The target is a Streptomyces protein containing a phage integrase central domain, and the sequence shown may be just one domain of it. The binder, an antibody Fv, meets it on a largely helical surface bordered by loops.

Target: MKTFARKVDAEAERTKMESRLNDGSYRDPAAARVKFAEVAESWLAAQLRLKRSTRSRYRGVLDVHVIPKWGTTPLDRIHFEDIAEWLADLLSSEATGGRKLSPRSVRKAYVVLSRVLGYAVKARRLAANPAVGVPCRR

Starting design: VH: QVQLVQSGAEVKKPGASVKVSCKAFGYTFDEHIMHWVRQAPGQGLEWVGWIYPDDGETRYAQKFQGRVTMTRDTSISTAYMELSRLRSDDTAVYYCARQNHTLTRALDSWGQGTMVTVSS VL: DIQMTQSPSSVSASVGDRVTIACQASQHIDYSLNWYQQRPGKAPQLLIYAADSLLSGVPSRFSGSGSGTDFTLTINSLQPEDFATYYCQQNYNNSFTFGGGTKLEIK

Computed backbone of the complex, before any changes:
Amino acid sequence: MKTFARKVDAEAERTKMESRLNDGSYRDPAAARVKFAEVAESWLAAQLRLKRSTRSRYRGVLDVHVIPKWGTTPLDRIHFEDIAEWLADLLSSEATGGRKLSPRSVRKAYVVLSRVLGYAVKARRLAANPAVGVPCRR
Amino acid sequence: QVQLVQSGAEVKKPGASVKVSCKAFGYTFDEHIMHWVRQAPGQGLEWVGWIYPDDGETRYAQKFQGRVTMTRDTSISTAYMELSRLRSDDTAVYYCARQNHTLTRALDSWGQGTMVTVSS
Amino acid sequence: DIQMTQSPSSVSASVGDRVTIACQASQHIDYSLNWYQQRPGKAPQLLIYAADSLLSGVPSRFSGSGSGTDFTLTINSLQPEDFATYYCQQNYNNSFTFGGGTKLEIK
């Protein structure tokens, strides 16, 4: 029973915030359903005054640590307690394939996550930054 | 235009090591994770690992942990994969492939492949 | 450790046919699935990313669908150049996993 389904749900997700969706009713609620990876790319592109080395470092933190966990997560599904658990997991040898990250590397991942989410708040895609106040060792 | 050019075919004996190179053109080498994927004759694709060229961070498939080392030289935009203690079932074509962050981390550019043959 | 199961392992078809290839993930992976085409003796080429997004330059007879655990690649009106092996691949996490491949042969 393999009926080829229409791509309605995938298309709706791709055409999200411009209200090009058939309904147009997704303007405000759809803003927070944007996936983290899309916002992260917008954030990095908006960093017009960064040195190349700093941009490359942010790209690495995103691609290696942040996007693998959060990239496909809608903004409104990223919660304080999940971030805290993720940071603890990054310190664990199991989460890093037998090799835990240094506290400094975990902090870099946290800072980048928080900056992307802060950018989402400024862009009115999210009401508050869920990363604020999450414990993160130095 | 993005292009990945790999080193030539290698014939090795069991117990030896091989080092395959992948030179990148047409993009900022440091900013894209480079993957290595192999394919034994008549078989499917098998992920070996990746390297982030900016800082040299790597991740290897468990099967290759302890036998594979991935490195790079950013001054010549070249990634390397070294596989040690070769055995006959390491005979395969080894590909490098670039991760593209704008395509949701898909592998959008592949090298031509390097045949590594391990035989007595 | 996300396993990707492709079916069928091979299919015989004629030019002009419609072919459907299935890929199933061992856990929920949202839309984090890509499709590659590999012609004999050549490197794989990306066709579709994010389950259903066609790479620029790929003919519109290719389409992808699905989310979660069940995904489909469809080729409408097969052309001679479409006889190749097709692989799905998940990138939901940092461990990339390929399906076993589907060989599409001319009948």
């Amino acid at each position: 029973m393999k009926t080829f389904a229409r791509k309605v749900d995938a298309e709706a997700e791709r055409t999200k915030m411009e209200s090009r969706l058939n309904d147009g009713s997704y303007r405000d609620p759809a803003a927070a359903r944007v996936k983290f990876a899309e916002v992260a790319e917008s954030w990095l592109a908006a960093q017009l005054r960064l040195k190349r080395s700093t941009r490359s470092r942010y790209r690495g933190v995103l691609d290696v640590h942040v996007i693998p966990k959060w990239g496909t997560t809608p903004l409104d599904r990223i919660h304080f307690e999940d971030i805290a658990e993720w940071l603890a997991d990054l310190l664990s040898s199991e989460a890093t394939g037998g090799r835990k990250l240094s506290p400094r590397s975990v902090r870099k991942a946290y800072v980048v996550l928080s900056r992307v989410l802060g950018y989402a708040v400024k862009a009115r895609r999210l009401a508050a930054n869920p990363a604020v106040g999450v414990p993160c060792r130095r | 235009q993005v292009q990945l050019v790999q080193s030539g075919a290698e014939v090795k004996k069991p117990g030896a090591s091989v080092k395959v190179s992948c030179k990148a053109f047409g993009y900022t080498f440091d900013e894209h994770i480079m993957h290595w994927v192999r394919q034994a004759p008549g078989q499917g694709l098998e992920w070996v690992g990746w390297i982030y060229p900016d800082d040299g961070e790597t991740r290897y498939a468990q099967k290759f942990q302890g036998r594979v080392t991935m490195t790079r030289d950013t001054s010549i935009s070249t990634a390397y994969m070294e596989l040690s203690r070769l055995r006959s079932d390491d005979t395969a074509v080894y590909y490098c492939a670039r991760q593209n962050h704008t395509l949701t981390r898909a592998l959008d550019s592949w090298g031509q492949g390097t045949m590594v043959t391990v035989s007595s | 450790d996300i396993q990707m199961t492709q079916s069928p392992s091979s299919v015989s078809a004629s030019v002009g046919d419609r072919v459907t290839i299935a890929c199933q993930a061992s856990q929920h992976i949202d839309y984090s699935l890509n499709w590659y085409q590999q012609r004999p003796g050549k490197a794989p080429q990306l066709l579709i990313y994010a389950a259903d997004s066609l790479l620029s330059g790929v003919p519109s007879r290719f389409s992808g669908s699905g989310s979660g655990t069940d995904f489909t690649l469809t080729i409408n009106s097969l052309q001679p150049e479409d006889f190749a092996t097709y692989y799905c691949q998940q990138n939901y996490n940092n461990s990339f996993t390929f399906g076993g491949g589907t060989k599409l042969e001319i009948k």

All structures and outcomes here come from computation, and none is measured in the laboratory. Numbering runs sequentially along each chain, not by an antibody scheme. Binder residues are marked VH or VL, and unmarked residues belong to the target.

At the start, VH Ile33, VH Trp50, VH Tyr52, VH Asp54 and VH His101 cover the helical stretch from Ser56 to Val64, while VH Arg105 and VL Asn94 lie against Pro68. Each mutant is made from and compared with the reference, the best design so far.

## Mutant 1

Q: What does asparagine in place of VL Asp30, in CDR-L1, do?

A: The mutant is predicted to bind more tightly and becomes the reference. The aspartate only grazes Thr72, whereas the asparagine hydrogen-bonds to Thr73. An amide can donate hydrogen bonds as well as accept them, which may suit this threonine-bearing loop.

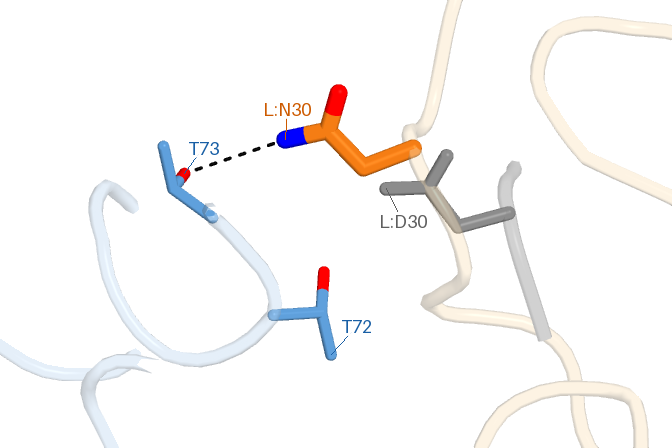
Asparagine (orange) in place of VL Asp30 (gray), with target Thr72 and Thr73 in blue. These views use one predicted model apiece and draw its polar contacts as dashes; only those that persist from model to model count as bonds in the text.

## Mutant 2

Q: How does phenylalanine fare in place of VH Thr104, in CDR-H3?

A: It is predicted to bind more tightly, and the mutation is kept. Threonine hardly reaches Ala37 and Thr72, while the ring rests against Lys35, Ala37, Glu38, Gly71 and Thr72. It probably fills space that the small side chain leaves open between these two segments.

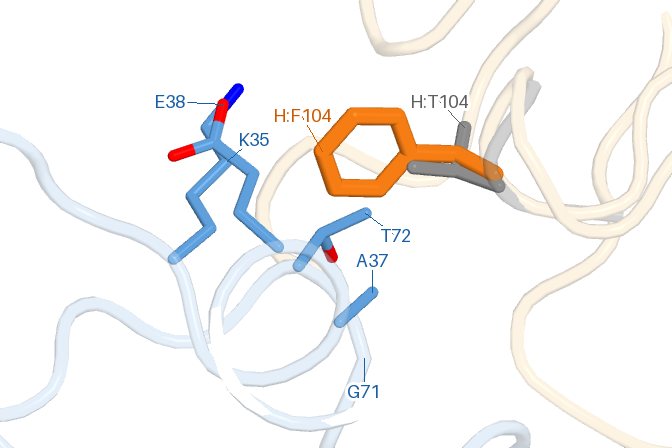
Phenylalanine in place of VH Thr104, with target Lys35, Ala37, Glu38, Gly71 and Thr72.

## Mutant 3

Q: What follows from tryptophan in place of VL Tyr92, in CDR-L3?

A: This mutant is predicted to bind more weakly, so tyrosine stays. Tyrosine hydrogen-bonds to Lys69, but tryptophan merely brushes Pro68, Lys69 and Thr72. The backbone hydrogen bond between VL Tyr31 and Thr72 also disappears, suggesting that the larger ring disturbs its neighbours.

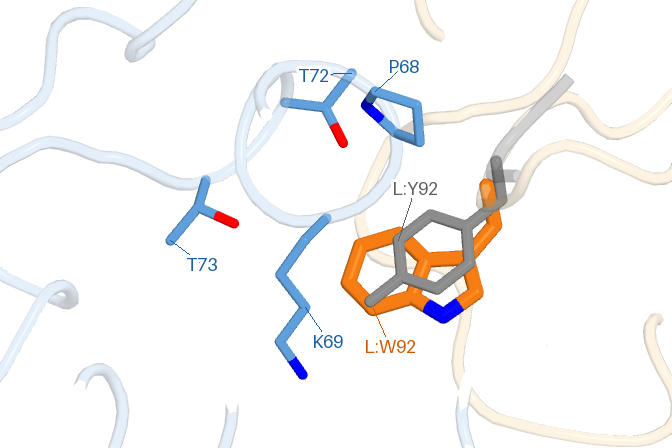
Tryptophan in place of VL Tyr92, with target Pro68, Lys69, Thr72 and Thr73.

## Mutant 4

Q: What happens with asparagine in place of VL Ser32 (CDR-L1) and lysine in place of VL Asn94 (CDR-L3)?

A: The double mutant is predicted to bind more tightly, and both mutations carry forward. VL Asn32 keeps serine's hydrogen bond to Thr72 and adds packing there. VL Lys94 trades a hydrogen bond to the Val64 backbone for one to His65, and lies along His65 and Pro68.

Elsewhere, VH Ile33 settles back against Asp63 and VH Tyr52 against Val64, and VL Asn93 gains a backbone-to-backbone hydrogen bond with Pro68. Longer polar side chains may reach the target better, but the gain cannot be assigned to either alone.

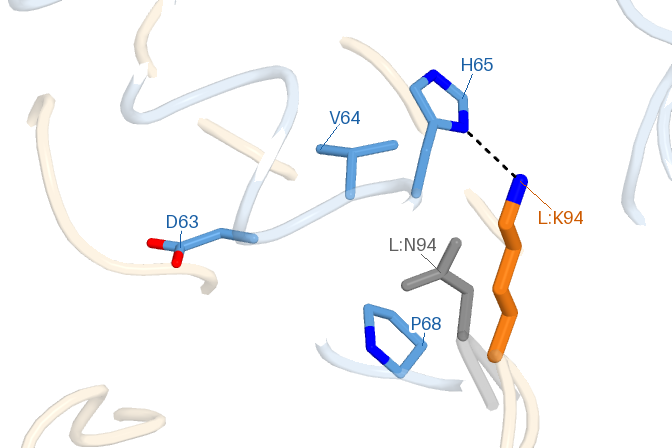
Lysine in place of VL Asn94, with target Asp63, Val64, His65 and Pro68.

## Mutant 5

Q: What is the effect of glycine in place of VL Asn32?

A: The design is predicted to bind far more weakly, and asparagine remains. No reliable bound arrangement emerges, so the new contacts are unknown. Glycine has no side chain to bond with or press against Thr72, and it may also loosen CDR-L1.

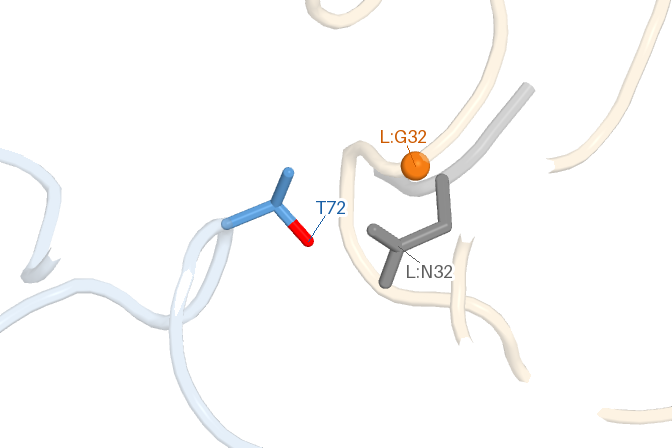
Glycine in place of VL Asn32, with target Thr72.

## Mutant 6

Q: How does the design respond to methionine in place of VL Tyr31, in CDR-L1?

A: It is predicted to bind far more weakly, leaving the reference unchanged. Tyrosine lies against Lys35, Thr72 and Pro74 and makes a backbone hydrogen bond to Thr72. Methionine only skims Lys35 and Thr72, and the backbone bond between VL Asn93 and Pro68 is lost too. A broad, rigid ring seems to seat this loop better than a flexible chain.

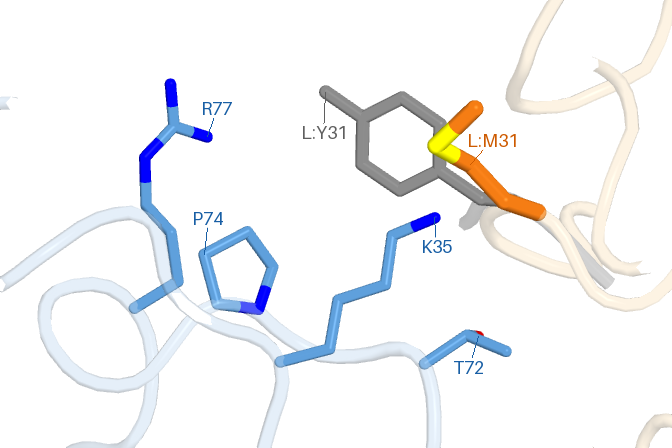
Methionine in place of VL Tyr31, with target Lys35, Thr72, Pro74 and Arg77.

## Mutant 7

Q: What about leucine in place of VH Phe104 together with valine in place of VL Lys94?

A: This mutant is predicted to bind far more weakly, and neither mutation is kept. Of the ring's partners, leucine retains only Ala37. Valine rests on Val64, giving up lysine's contacts with His65 and Pro68.

VH Ile33 and VH Tyr52 also lose their packing on Asp63 and Val64 respectively, and VL Asn30 loses its bond to Thr73. Both replacements may be too short, though their effects cannot be separated.

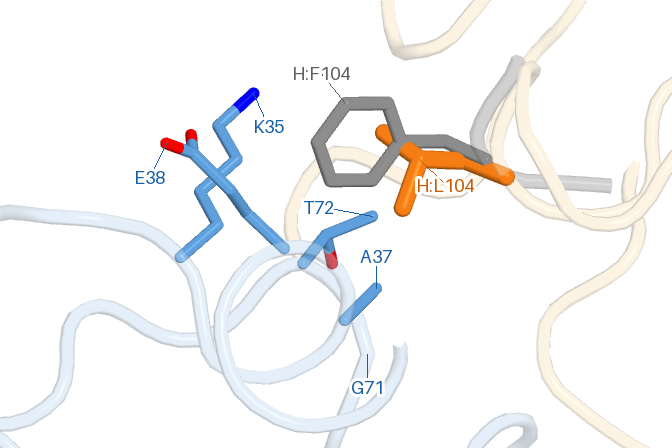
Leucine in place of VH Phe104, with target Lys35, Ala37, Glu38, Gly71 and Thr72.

## Mutant 8

Q: What results from tyrosine in place of VH Ile33 (CDR-H1) plus serine in place of VH Asp54 (CDR-H2)?

A: The combination is predicted to bind far more weakly and is dropped. In the reference, the isoleucine sits against Asp63 and the aspartate hydrogen-bonds to Ser56. The mutant cannot be placed on the target with confidence. Crowding by tyrosine, loss of the Ser56 bond, or both could be responsible.

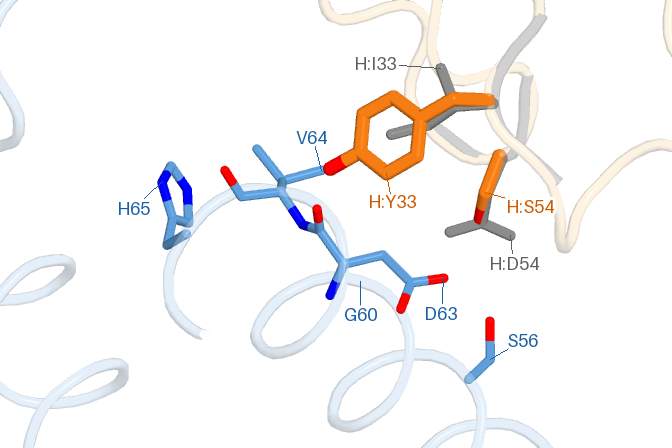
Tyrosine in place of VH Ile33 and serine in place of VH Asp54, laid onto the reference's pose, with target Ser56, Gly60, Asp63, Val64 and His65.

## Mutant 9

Q: What does tyrosine in place of VH His101, in CDR-H3, do?

A: The mutant is predicted to bind far more weakly, so histidine stays. Histidine lies against Arg59, whereas tyrosine yields no dependable model of the complex. Its longer, rigid ring may fit poorly beside the helix, but no contacts confirm this.

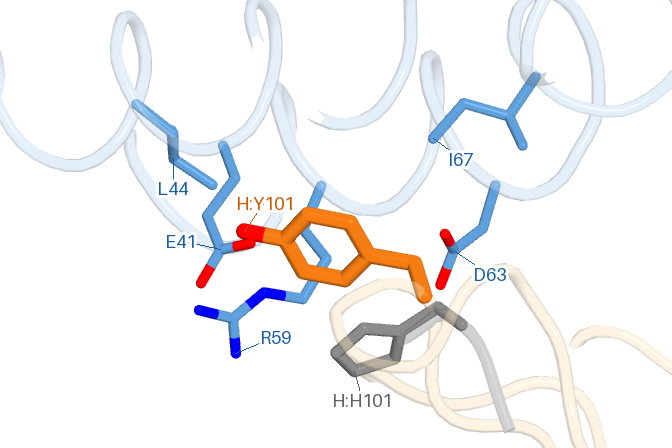
Tyrosine in place of VH His101, with target Glu41, Leu44, Arg59, Asp63 and Ile67.

## Mutant 10

Q: How do glutamine in place of VH Tyr52 (CDR-H2) and isoleucine in place of VL Asn91 (CDR-L3) fare together?

A: With both, the design is predicted to bind far more weakly, and the reference stands. The tyrosine covers Gly60 and Val64, while the asparagine scarcely meets Pro68. The mutant's placement is too uncertain to give contacts. Glycine leaves a flat patch on a helix that suits an aromatic ring, so losing tyrosine may matter, but the isoleucine could also contribute.

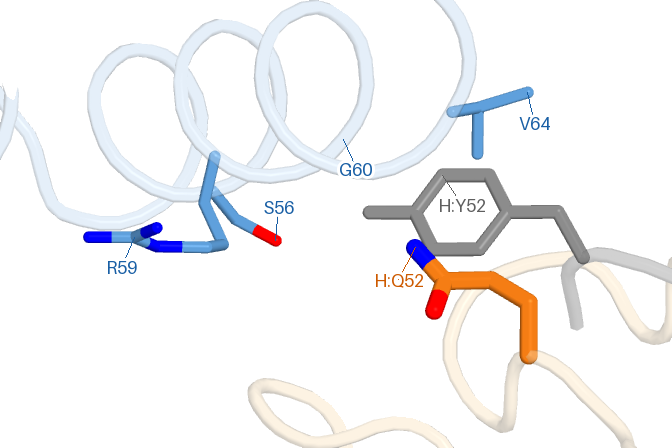
Glutamine in place of VH Tyr52, with target Ser56, Arg59, Gly60 and Val64.

## Mutant 11

Q: What follows from leucine in place of VL Asn93, in CDR-L3?

A: This mutant is predicted to bind more tightly and becomes the reference. The backbone hydrogen bond with Pro68 persists, and leucine adds packing against Lys69, although VL Lys94 slips off Pro68. The hydrocarbon stem of Lys69 plausibly offers leucine a nonpolar surface.

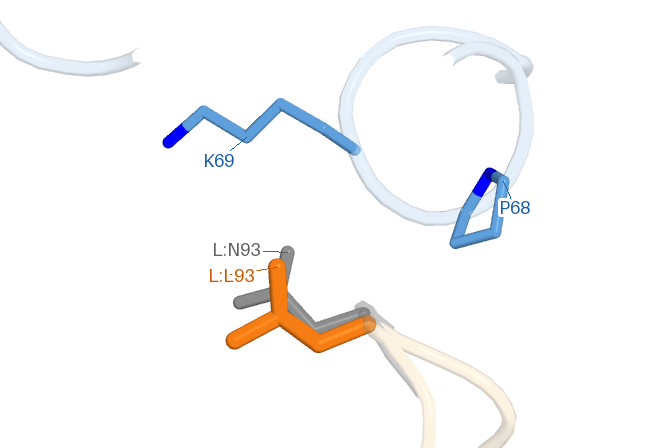
Leucine in place of VL Asn93, with target Pro68 and Lys69.

## Mutant 12

Q: What is the effect of tyrosine in place of VH Glu31, in CDR-H1?

A: Predicted binding is about the same, and glutamate is retained. It lightly touches Ser56, Arg59 and Asp63, while tyrosine rests on Ser56. This position appears peripheral, so the added packing may count for little.

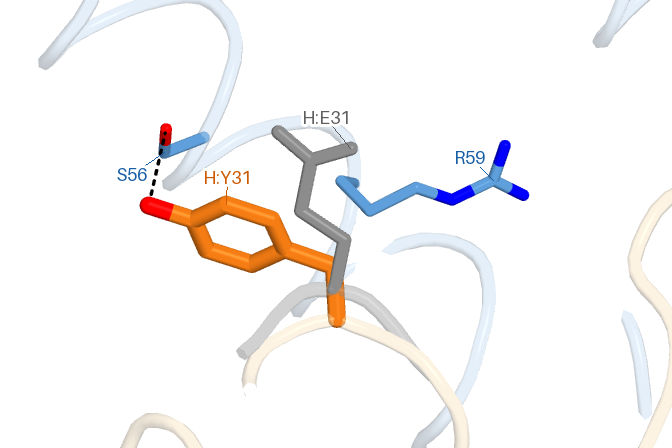
Tyrosine in place of VH Glu31, with target Ser56 and Arg59.

## Mutant 13

Q: What happens with tyrosine in place of VH Glu57 (CDR-H2) and arginine in place of VH His101?

A: The mutant is predicted to bind about as tightly as the reference, which stays. Tyrosine exchanges glutamate's salt bridge with Arg99 for packing on Val64 and His65. Histidine, in this reference, touches Arg59 and hydrogen-bonds to Asp63. Arginine forms a salt bridge with Asp63 and lies against Glu41 and Arg59, bringing its positive charge close to that of Arg59.

VL Lys94 also regains Pro68, while VH Tyr52 loses a hydrogen bond to the Gly60 backbone. The gains and losses may roughly cancel.

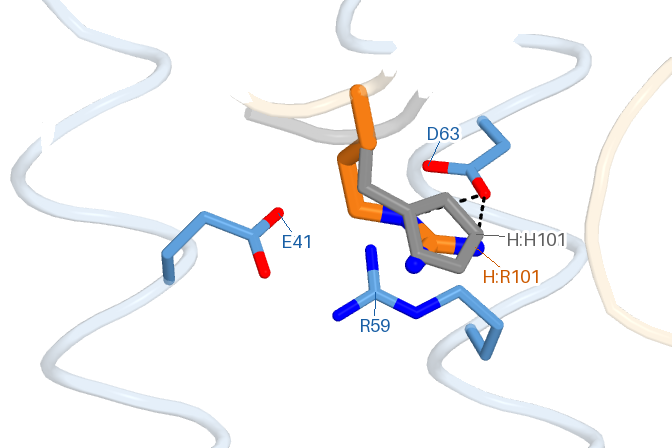
Arginine in place of VH His101, with target Glu41, Arg59 and Asp63.

## Mutant 14

Q: How does the design respond to tryptophan in place of VL Ala50, in CDR-L2?

A: It is predicted to bind far more weakly, so alanine remains. Alanine just reaches Lys35, and with tryptophan no trustworthy binding position is found. There is probably too little room for so large a ring.

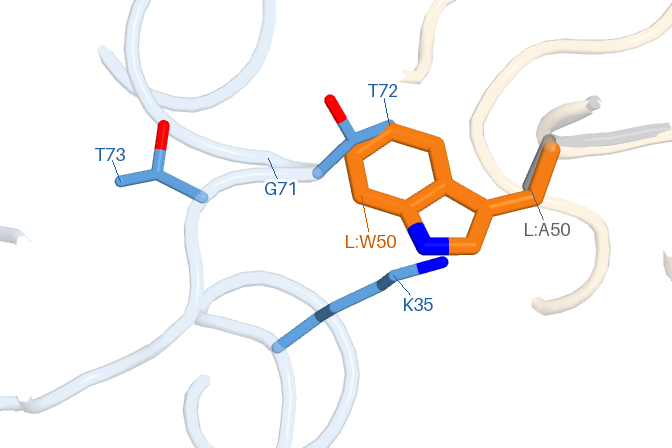
Tryptophan in place of VL Ala50, laid onto the reference's pose, with target Lys35, Gly71, Thr72 and Thr73.

## What the target wants

Mutant 11 ranks best overall. It carries VH Phe104, VL Asn30, VL Asn32, VL Leu93 and VL Lys94, has a confidently modelled interface, and is predicted to bind far more tightly than the start.

Final design: VH: QVQLVQSGAEVKKPGASVKVSCKAFGYTFDEHIMHWVRQAPGQGLEWVGWIYPDDGETRYAQKFQGRVTMTRDTSISTAYMELSRLRSDDTAVYYCARQNHTLFRALDSWGQGTMVTVSS VL: DIQMTQSPSSVSASVGDRVTIACQASQHINYNLNWYQQRPGKAPQLLIYAADSLLSGVPSRFSGSGSGTDFTLTINSLQPEDFATYYCQQNYLKSFTFGGGTKLEIK

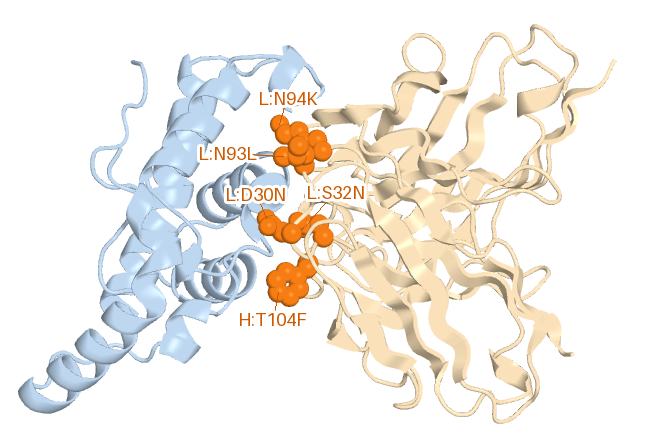
The whole final complex, with the target pale blue, the binder pale orange and side chains that differ from the start as orange spheres.

The predictions favor aromatic rings at VH 104 and VL 31, spanning Lys35 and the Thr72 loop, with amides at VL 30 and VL 32 to bond to that loop's threonines. Around Lys69 they favor a hydrogen-bonding tyrosine at VL 92 and a nonpolar leucine at VL 93. A long hydrogen-bond donor at VL 94 appears to suit His65, though it is tested only in paired mutations.

Along the helix, the favored design keeps VH Trp50 and VH Tyr52 over Val64, and compact VH Ile33 and VH His101 beside Asp63. VH Arg105 lies on Ile67 and Pro68, and VH Glu57 pairs with Arg99 in a nearby loop.

The predictions disfavor larger rings at VL 50, VL 92 and VH 101, and removing the ring at VL 31 or the side chain at VL 32. They also disfavor the paired changes at VH 104 and VL 94, VH 33 and VH 54, and VH 52 and VL 91, without showing which member of each pair matters more.